# Nanobody replacements against 7,8-dihydroneopterin aldolase

The surface covered by this nanobody was a patch of helices and adjoining loops on 7,8-dihydroneopterin aldolase from Bacteria candidate phyla, with charged side chains interspersed among nonpolar ones.

Target sequence: MADKLLLEDVRFYGQHGLTKAEQTVGAWFSVDAELALDLGPAALSDDLGAAVDYGAVARRIVEIGTGQRVNLIERLAGLMADALLREFPAQEVRVRVRKLTPPLHGLVGTPAVELVRRRR

Starting nanobody: QVQLQESGGGLVQAGGSLRLSCAASGTTFKIFAMGWYRQAPGKERELVAGILSDGYTNYADSVKGRFTISRDNAKNTVYLQMNSLKPEDTAVYYCAVGNTGALSSGEGYKYWGQGTQVTVSS

The two are predicted to dock like this:
Amino acid sequence: MADKLLLEDVRFYGQHGLTKAEQTVGAWFSVDAELALDLGPAALSDDLGAAVDYGAVARRIVEIGTGQRVNLIERLAGLMADALLREFPAQEVRVRVRKLTPPLHGLVGTPAVELVRRRR
Amino acid sequence: QVQLQESGGGLVQAGGSLRLSCAASGTTFKIFAMGWYRQAPGKERELVAGILSDGYTNYADSVKGRFTISRDNAKNTVYLQMNSLKPEDTAVYYCAVGNTGALSSGEGYKYWGQGTQVTVSS
């Protein structure tokens, strides 16, 4: 399926990570999500009920990102991808999680993971 | 527009059973989520049970073990088998369907039935 619902740069603040500083101070996180969906009915009919509610997708990402604490951004991405695949009619979900930390003067990048989950 | 027709409500004595049905018609898309909500007088509408097109289910704690949700995808019909009914189950029961959202949240259910009354006498 070529059609996709895209959310880019969904942000939340969380205390995910292995170090005590990460767990007490926290960081901003940014999430991209792609849901492979059939957009034809909504595109054809302009029927609100035929569309997947991208607000609901965004709220679910934020709920997962703020409702628990995990050590690994891989775990966070997995929880999000599994929930989105379960709760929305997508054949495939791609989730990219970035930990937004202040870069040290040119020395630190933005760690990120990207997971893909497919229905059955 | 999607239309939902509930049936199966009525008056029943405590300990009894009822089976609610809800048929969806007029859809131009495959219905992903179907569910039942209820609203007692003076209370907020609450989730009773939800079911996804692949059979995944979610139940309110107050009905676990007593109520069973099921669906027939070919007929676009959702059922709620209600056993061991209590007076506290007295409410208007609403069928809801949607193509999005968590089963426990009402936000993903875009179409709602007009409701069917269930009254459980002691």
């Amino acid at each position: 399926m070529a059609d996709k619902l895209l959310l880019e740069d969904v942000r939340f603040y969380g205390q995910h990570g292995l170090t005590k500083a990460e767990q007490t101070v926290g960081a901003w996180f940014s999430v991209d999500a792609e849901l492979a969906l059939d957009l034809g009915p909504a595109a054809l009919s302009d029927d609100l009920g035929a569309a997947v509610d991208y607000g609901a997708v965004a709220r679910r990402i934020v709920e997962i990102g703020t409702g628990q604490r995990v050590n690994l951004i891989e775990r966070l991405a997995g929880l999000m991808a599994d929930a989105l695949l379960r709760e929305f009619p997508a054949q495939e979900v791609r989730v990219r999680v970035r930990k937004l930390t202040p870069p040290l003067h040119g020395l630190v990048g933005t760690p990120a993971v990207e997971l893909v989950r497919r229905r059955r | 527009q999607v239309q939902l027709q509930e049936s199966g409500g009525g008056l029943v004595q405590a300990g009894g059973s009822l089976r609610l049905s809800c048929a969806a018609s007029g859809t131009t898309f495959k219905i992903f989520a179907m569910g039942w909500y209820r609203q007692a007088p003076g209370k907020e509408r609450e989730l009773v049970a939800g079911i996804l097109s692949d059979g995944y289910t979610n139940y309110a704690d107050s009905v676990k073990g007593r109520f069973t949700i099921s669906r027939d995808n070919a007929k676009n019909t959702v059922y709620l088998q209600m056993n061991s009914l209590k007076p506290e189950d007295t409410a208007v029961y609403y069928c809801a369907v949607g193509n999005t959202g968590a089963l426990s949240s009402g936000e993903g259910y875009k179409y709602w039935g007009q409701g069917t009354q269930v009254t459980v006498s002691s």

Nothing was measured in a lab: every structure and outcome was computed. Numbering runs sequentially along each chain rather than following an antibody scheme. Each set of replacements was made on the working design, meaning the best nanobody so far.

## Design 1: F29I

If I had to sum up the prediction for F29I in a word, it'd be worse. It traded a CDR1 aromatic ring for a branched aliphatic chain. Neither version could be placed reliably on the target, so contacts offered no explanation.

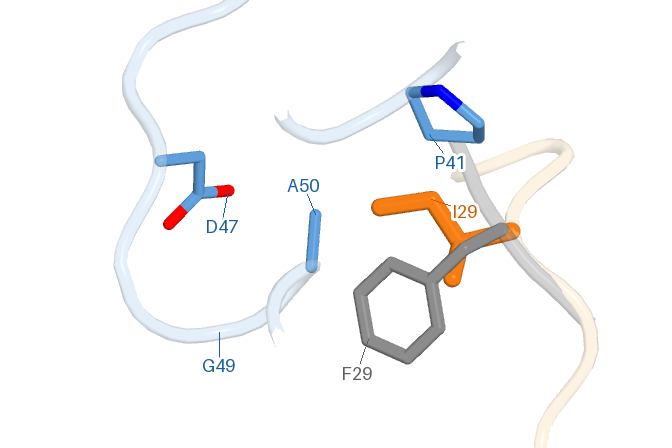
F29I near target P41, D47, G49 and A50, with the old side chain gray, the new one orange and target residues blue. Only one of the repeated predictions is pictured each time, with dashes for its possible hydrogen bonds; the text follows the consensus of the predictions, so the two can differ.

## Design 2: T28V, F32I, Y111M

Carrying T28V, F32I and Y111M, the nanobody was predicted to bind less well than the working design. CDR1 lost a hydroxyl and a ring, and CDR3 lost a tyrosine. With the pose uncertain, no single replacement could be blamed.

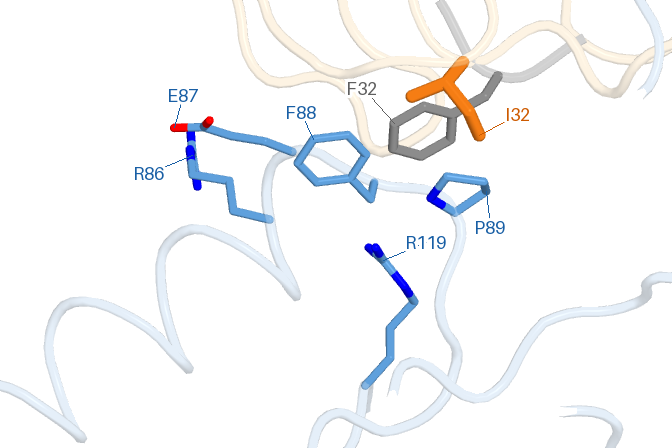
F32I with target R86, E87, F88, P89 and R119.

## Design 3: F32V, D54A, Y56N

The model suggested that F32V, D54A and Y56N left affinity lower than before. All three shrank side chains, removing two rings and a negative charge across CDR1 and CDR2. The binding geometry stayed unresolved.

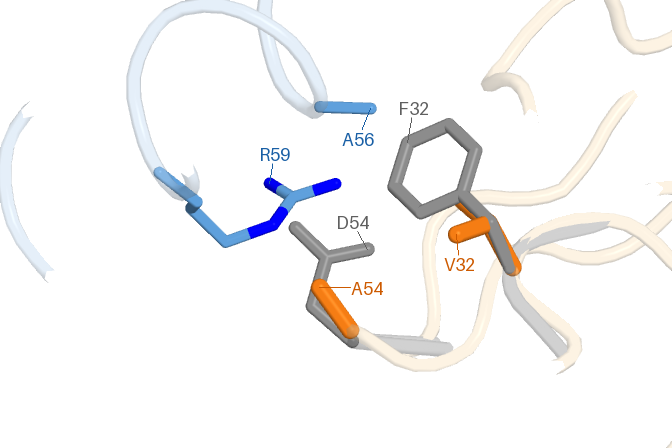
F32V and D54A near target A56 and R59, with the old binder laid onto the new pose.

## Design 4: D54N

The modelled interface after D54N was plausibly less stable. Asparagine kept roughly the shape of this CDR2 aspartate without its charge, hinting that the carboxylate helped the starting sequence, though no partner could be assigned.

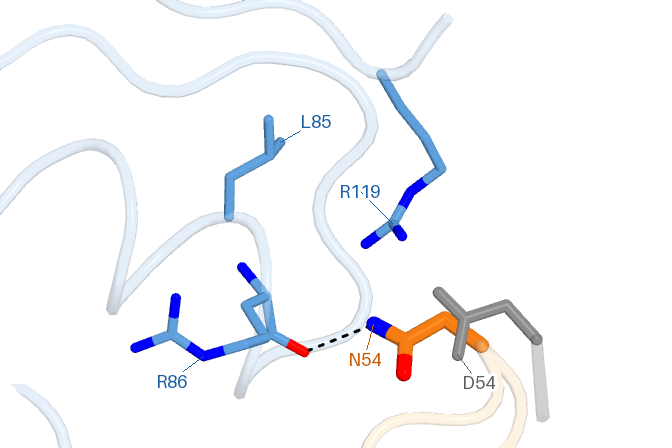
D54N with target L85, R86 and R119.

## Design 5: Y56E, T100L, G101M

In a word, the computed verdict on Y56E, T100L and G101M was worse. CDR2 exchanged a ring for an acid, while CDR3 gained two greasy side chains and lost a flexible glycine. No dependable pose emerged to show why.

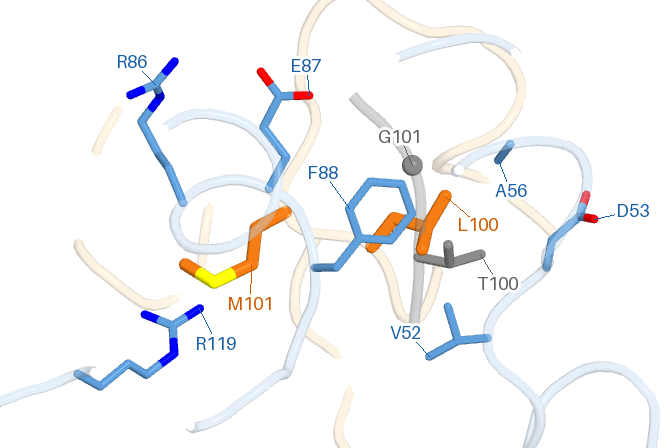
T100L and G101M with target residues including D53, A56, E87 and F88.

## Design 6: D54L

With D54L, predicted binding was impaired relative to the working design. A hydrophobic substitute thus fell short just as the polar asparagine had, again without trustworthy contacts to interpret.

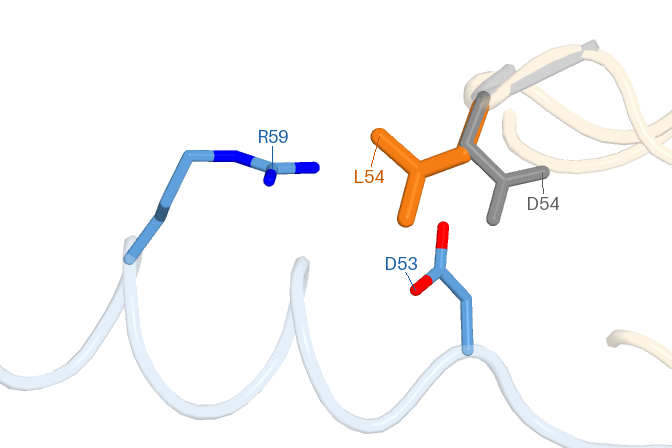
D54L near target D53 and R59, with the old binder superimposed on the new pose.

## Design 7: F29G, F32Y, Y111F

Modelling suggested that F29G, F32Y and Y111F lowered affinity. Binder position 29 lost its side chain, 32 gained a hydroxyl and 111 lost one. The placement was too uncertain to separate their effects.

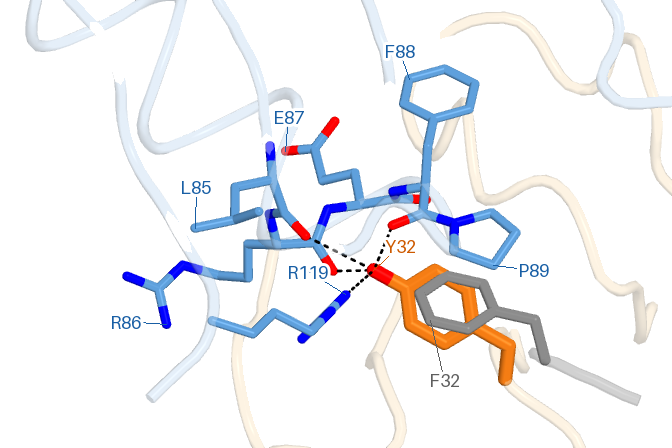
F32Y with target L85 through P89 and R119.

## Design 8: L52F

After L52F, the predicted interface was plausibly less stable. This CDR2 side chain stayed hydrophobic but became larger and aromatic, and no reliable structure explained the cost. The starting nanobody remained the working design.

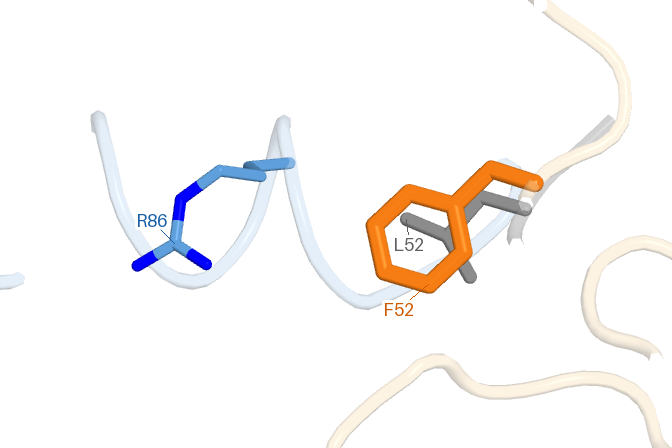
L52F beside target R86.

## Design 9: T100W

My one-word summary of the prediction for T100W would be better. With threonine at this CDR3 position, the nanobody had lacked a settled pose. With tryptophan it had one, and the new ring lay against target D53, A56 and F88.

The broad indole probably supplied an anchoring surface that threonine was too small to offer. Leucine had brought no such gain in design 5, although two other replacements confounded that comparison. T100W was carried forward.

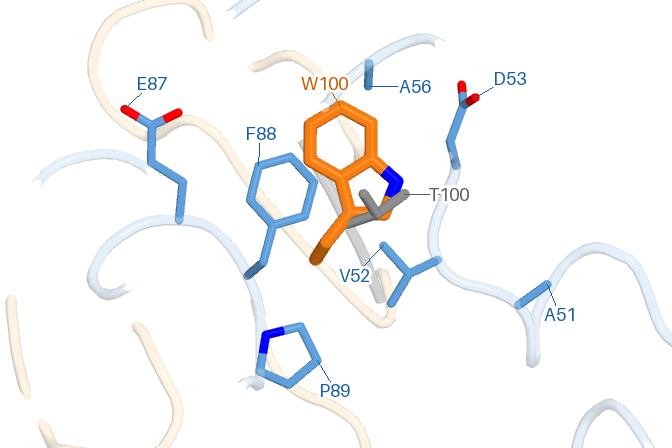
T100W with target residues including D53, A56, E87 and F88.

## Design 10: Y56E, N99F, A102R

Carrying Y56E, N99F and A102R, the nanobody was severely impaired in predicted binding, and its pose became uncertain. Previously, binder Y56 had rested on target R86, binder A102 had touched target E87, and binder N99 in CDR3 had hydrogen-bonded to the target backbone at G49, A50 and A51. A phenyl ring cannot make those bonds, so N99F was a reasonable but unproven suspect. The set was dropped.

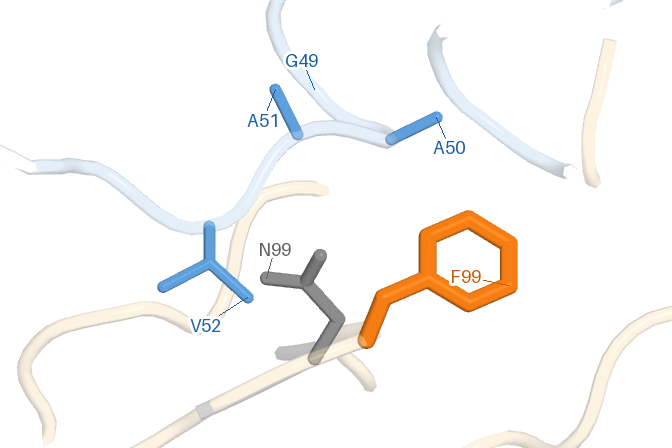
N99F with target G49, A50, A51 and V52.

## Design 11: F32L, L52I, D54E

The model suggested that F32L, L52I and D54E left affinity far lower. In the working design, binder F32 sat against target E87, F88, P89 and R119, binder L52 met target R86, and binder D54 formed salt bridges to both arginines. Afterward, no convincing pose remained. These replacements preserved charge and general hydrophobicity, so shape and reach probably mattered. None was kept.

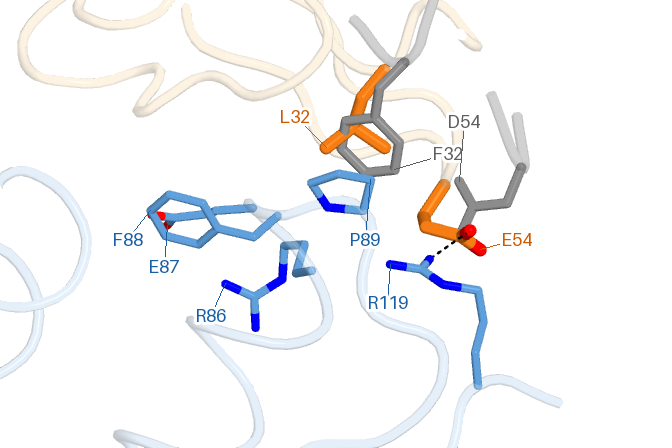
F32L and D54E with target R86 through P89 and R119.

## Design 12: F32W

The computed interface after F32W was plausibly as stable as before. Tryptophan retained the contacts with target F88, P89 and R119 and added a hydrogen bond to the target's R86 backbone. However, binder positions 32 and 102 both stopped packing against target E87, perhaps cancelling the benefit. The working design kept F32.

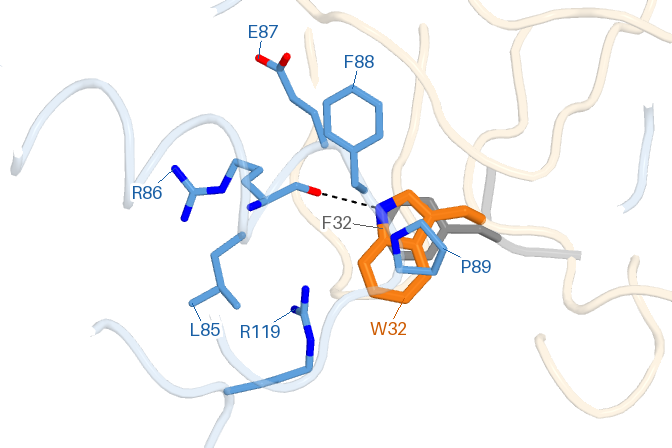
F32W with target L85 through P89 and R119.

## Design 13: F29L, N99F, G101K

Summed up briefly, the prediction for F29L, N99F and G101K was far worse. Binder F29 had covered target G49 and A50, binder N99 had bonded to that same stretch, and binder G101 had shared a backbone-to-backbone hydrogen bond with target E87.

The variant lost its defined pose and was discarded. N99F again fell under suspicion, though lysine might also have disturbed a close approach that glycine allowed.

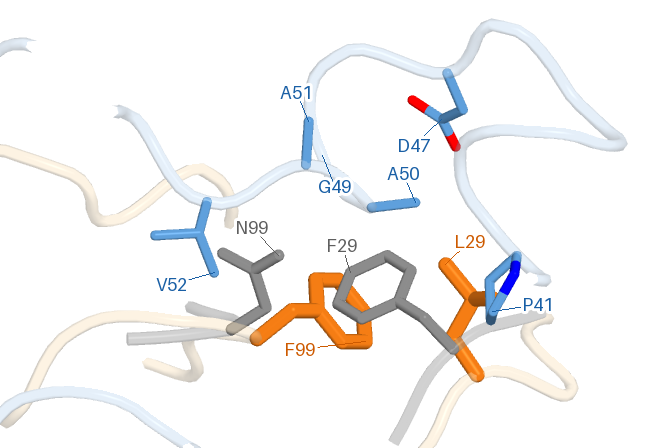
N99F and F29L with target P41, D47 and G49 through V52.

## Design 14: F29Y, F32W, A102K

With F29Y, F32W and A102K, predicted binding was greatly improved over the working design. Binder Y29 kept the contacts with target G49 and A50 and also reached P41. Binder W32 retained phenylalanine's neighbors, added packing against target R86, and hydrogen-bonded to the target backbone at R86 and E87. Binder K102 touched target E87, as alanine had, and extended to target R60 despite their like charges.

Elsewhere, binder W100 exchanged target D53 for E87, binder D54 lost its salt bridge to target R86, and binder N99 lost its bond to target A50. Since F32W alone had been neutral, the gain presumably required at least one of the other replacements. All three were carried forward.

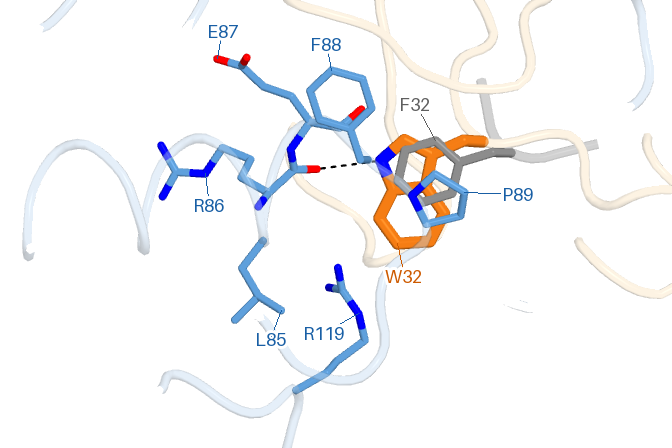
F32W among target L85, R86, E87, F88, P89 and R119.

## Design 15: K30S, L52V, K110R

According to the model, K30S, L52V and K110R left affinity much lower. Binder position 30 had no persistent contact either way. The shorter valine only grazed target R86, where leucine had packed, and binder position 110 in CDR3 shifted from target G49 to L48.

Binder W100 also lost contact with target E87, while binder K102 gained a salt bridge to target E63. The lost packing may have outweighed that new charge pair. The working design stood.

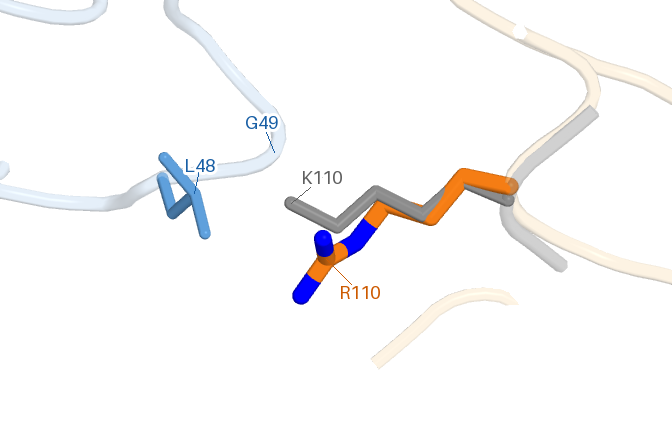
K110R with target L48 and G49.

## Design 16: T28V, S53R, D54T

The modelled interface after T28V, S53R and D54T was plausibly more stable. Binder position 28 lost a glancing contact with target P41, binder position 53 had no lasting partner before or after, and binder T54 merely brushed target R119, where aspartate had formed a salt bridge. These contacts did not explain the gain, but they suggested the bridge was dispensable in this background. All three replacements were kept.

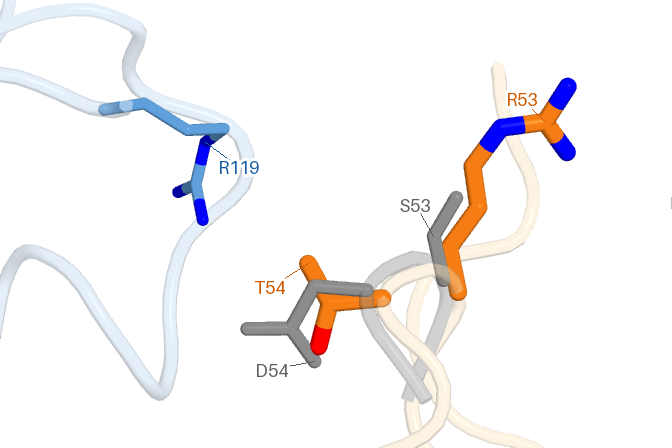
D54T and S53R with target R119.

## What the predictions favored

Design 16 was the best overall, with predicted binding far better than the start. It carried T28V, F29Y, F32W, S53R, D54T, T100W and A102K.

Final nanobody: QVQLQESGGGLVQAGGSLRLSCAASGTVYKIWAMGWYRQAPGKERELVAGILRTGYTNYADSVKGRFTISRDNAKNTVYLQMNSLKPEDTAVYYCAVGNWGKLSSGEGYKYWGQGTQVTVSS

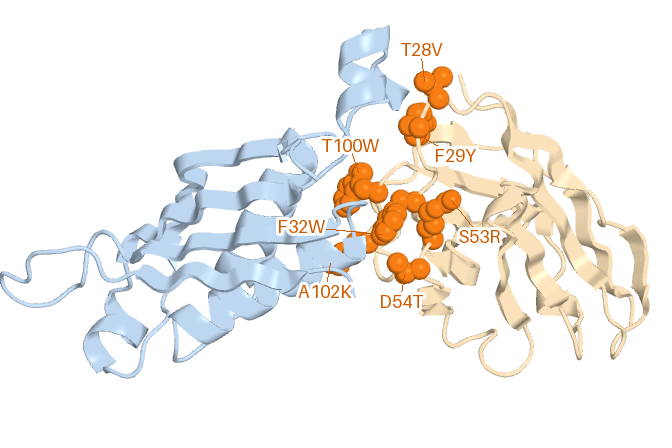
The whole final complex, with the target pale blue, the binder pale orange and side chains that differ from the start as orange spheres.

The predictions favored large aromatics combined with hydrogen bonds to the target backbone. Binder W100, which finished against target A56, R60, E87 and F88, was the only replacement that helped alone. Its neighbors, the amide N99 and the small G101, bonded to the target backbone at G49 and A51, and at E87, respectively. Binder Y29, W32 and the long K102 were favored as a group, covering target G49 and A50, the stretch from R86 to P89, and R60.

Binder L52 and Y56 supplied aliphatic and aromatic packing against target R86. Binder E107 paired with target R59 near the like-charged E63, but was never varied.

The predictions argued against phenylalanine at binder position 52 and, with less certainty because the replacements came in groups, against beta-branching there, a ring at 99 or bulk at 101. Designs lacking an aromatic at 29 or 32 consistently fared worse, whereas the value of an acid at 54 appeared to depend on the surrounding sequence.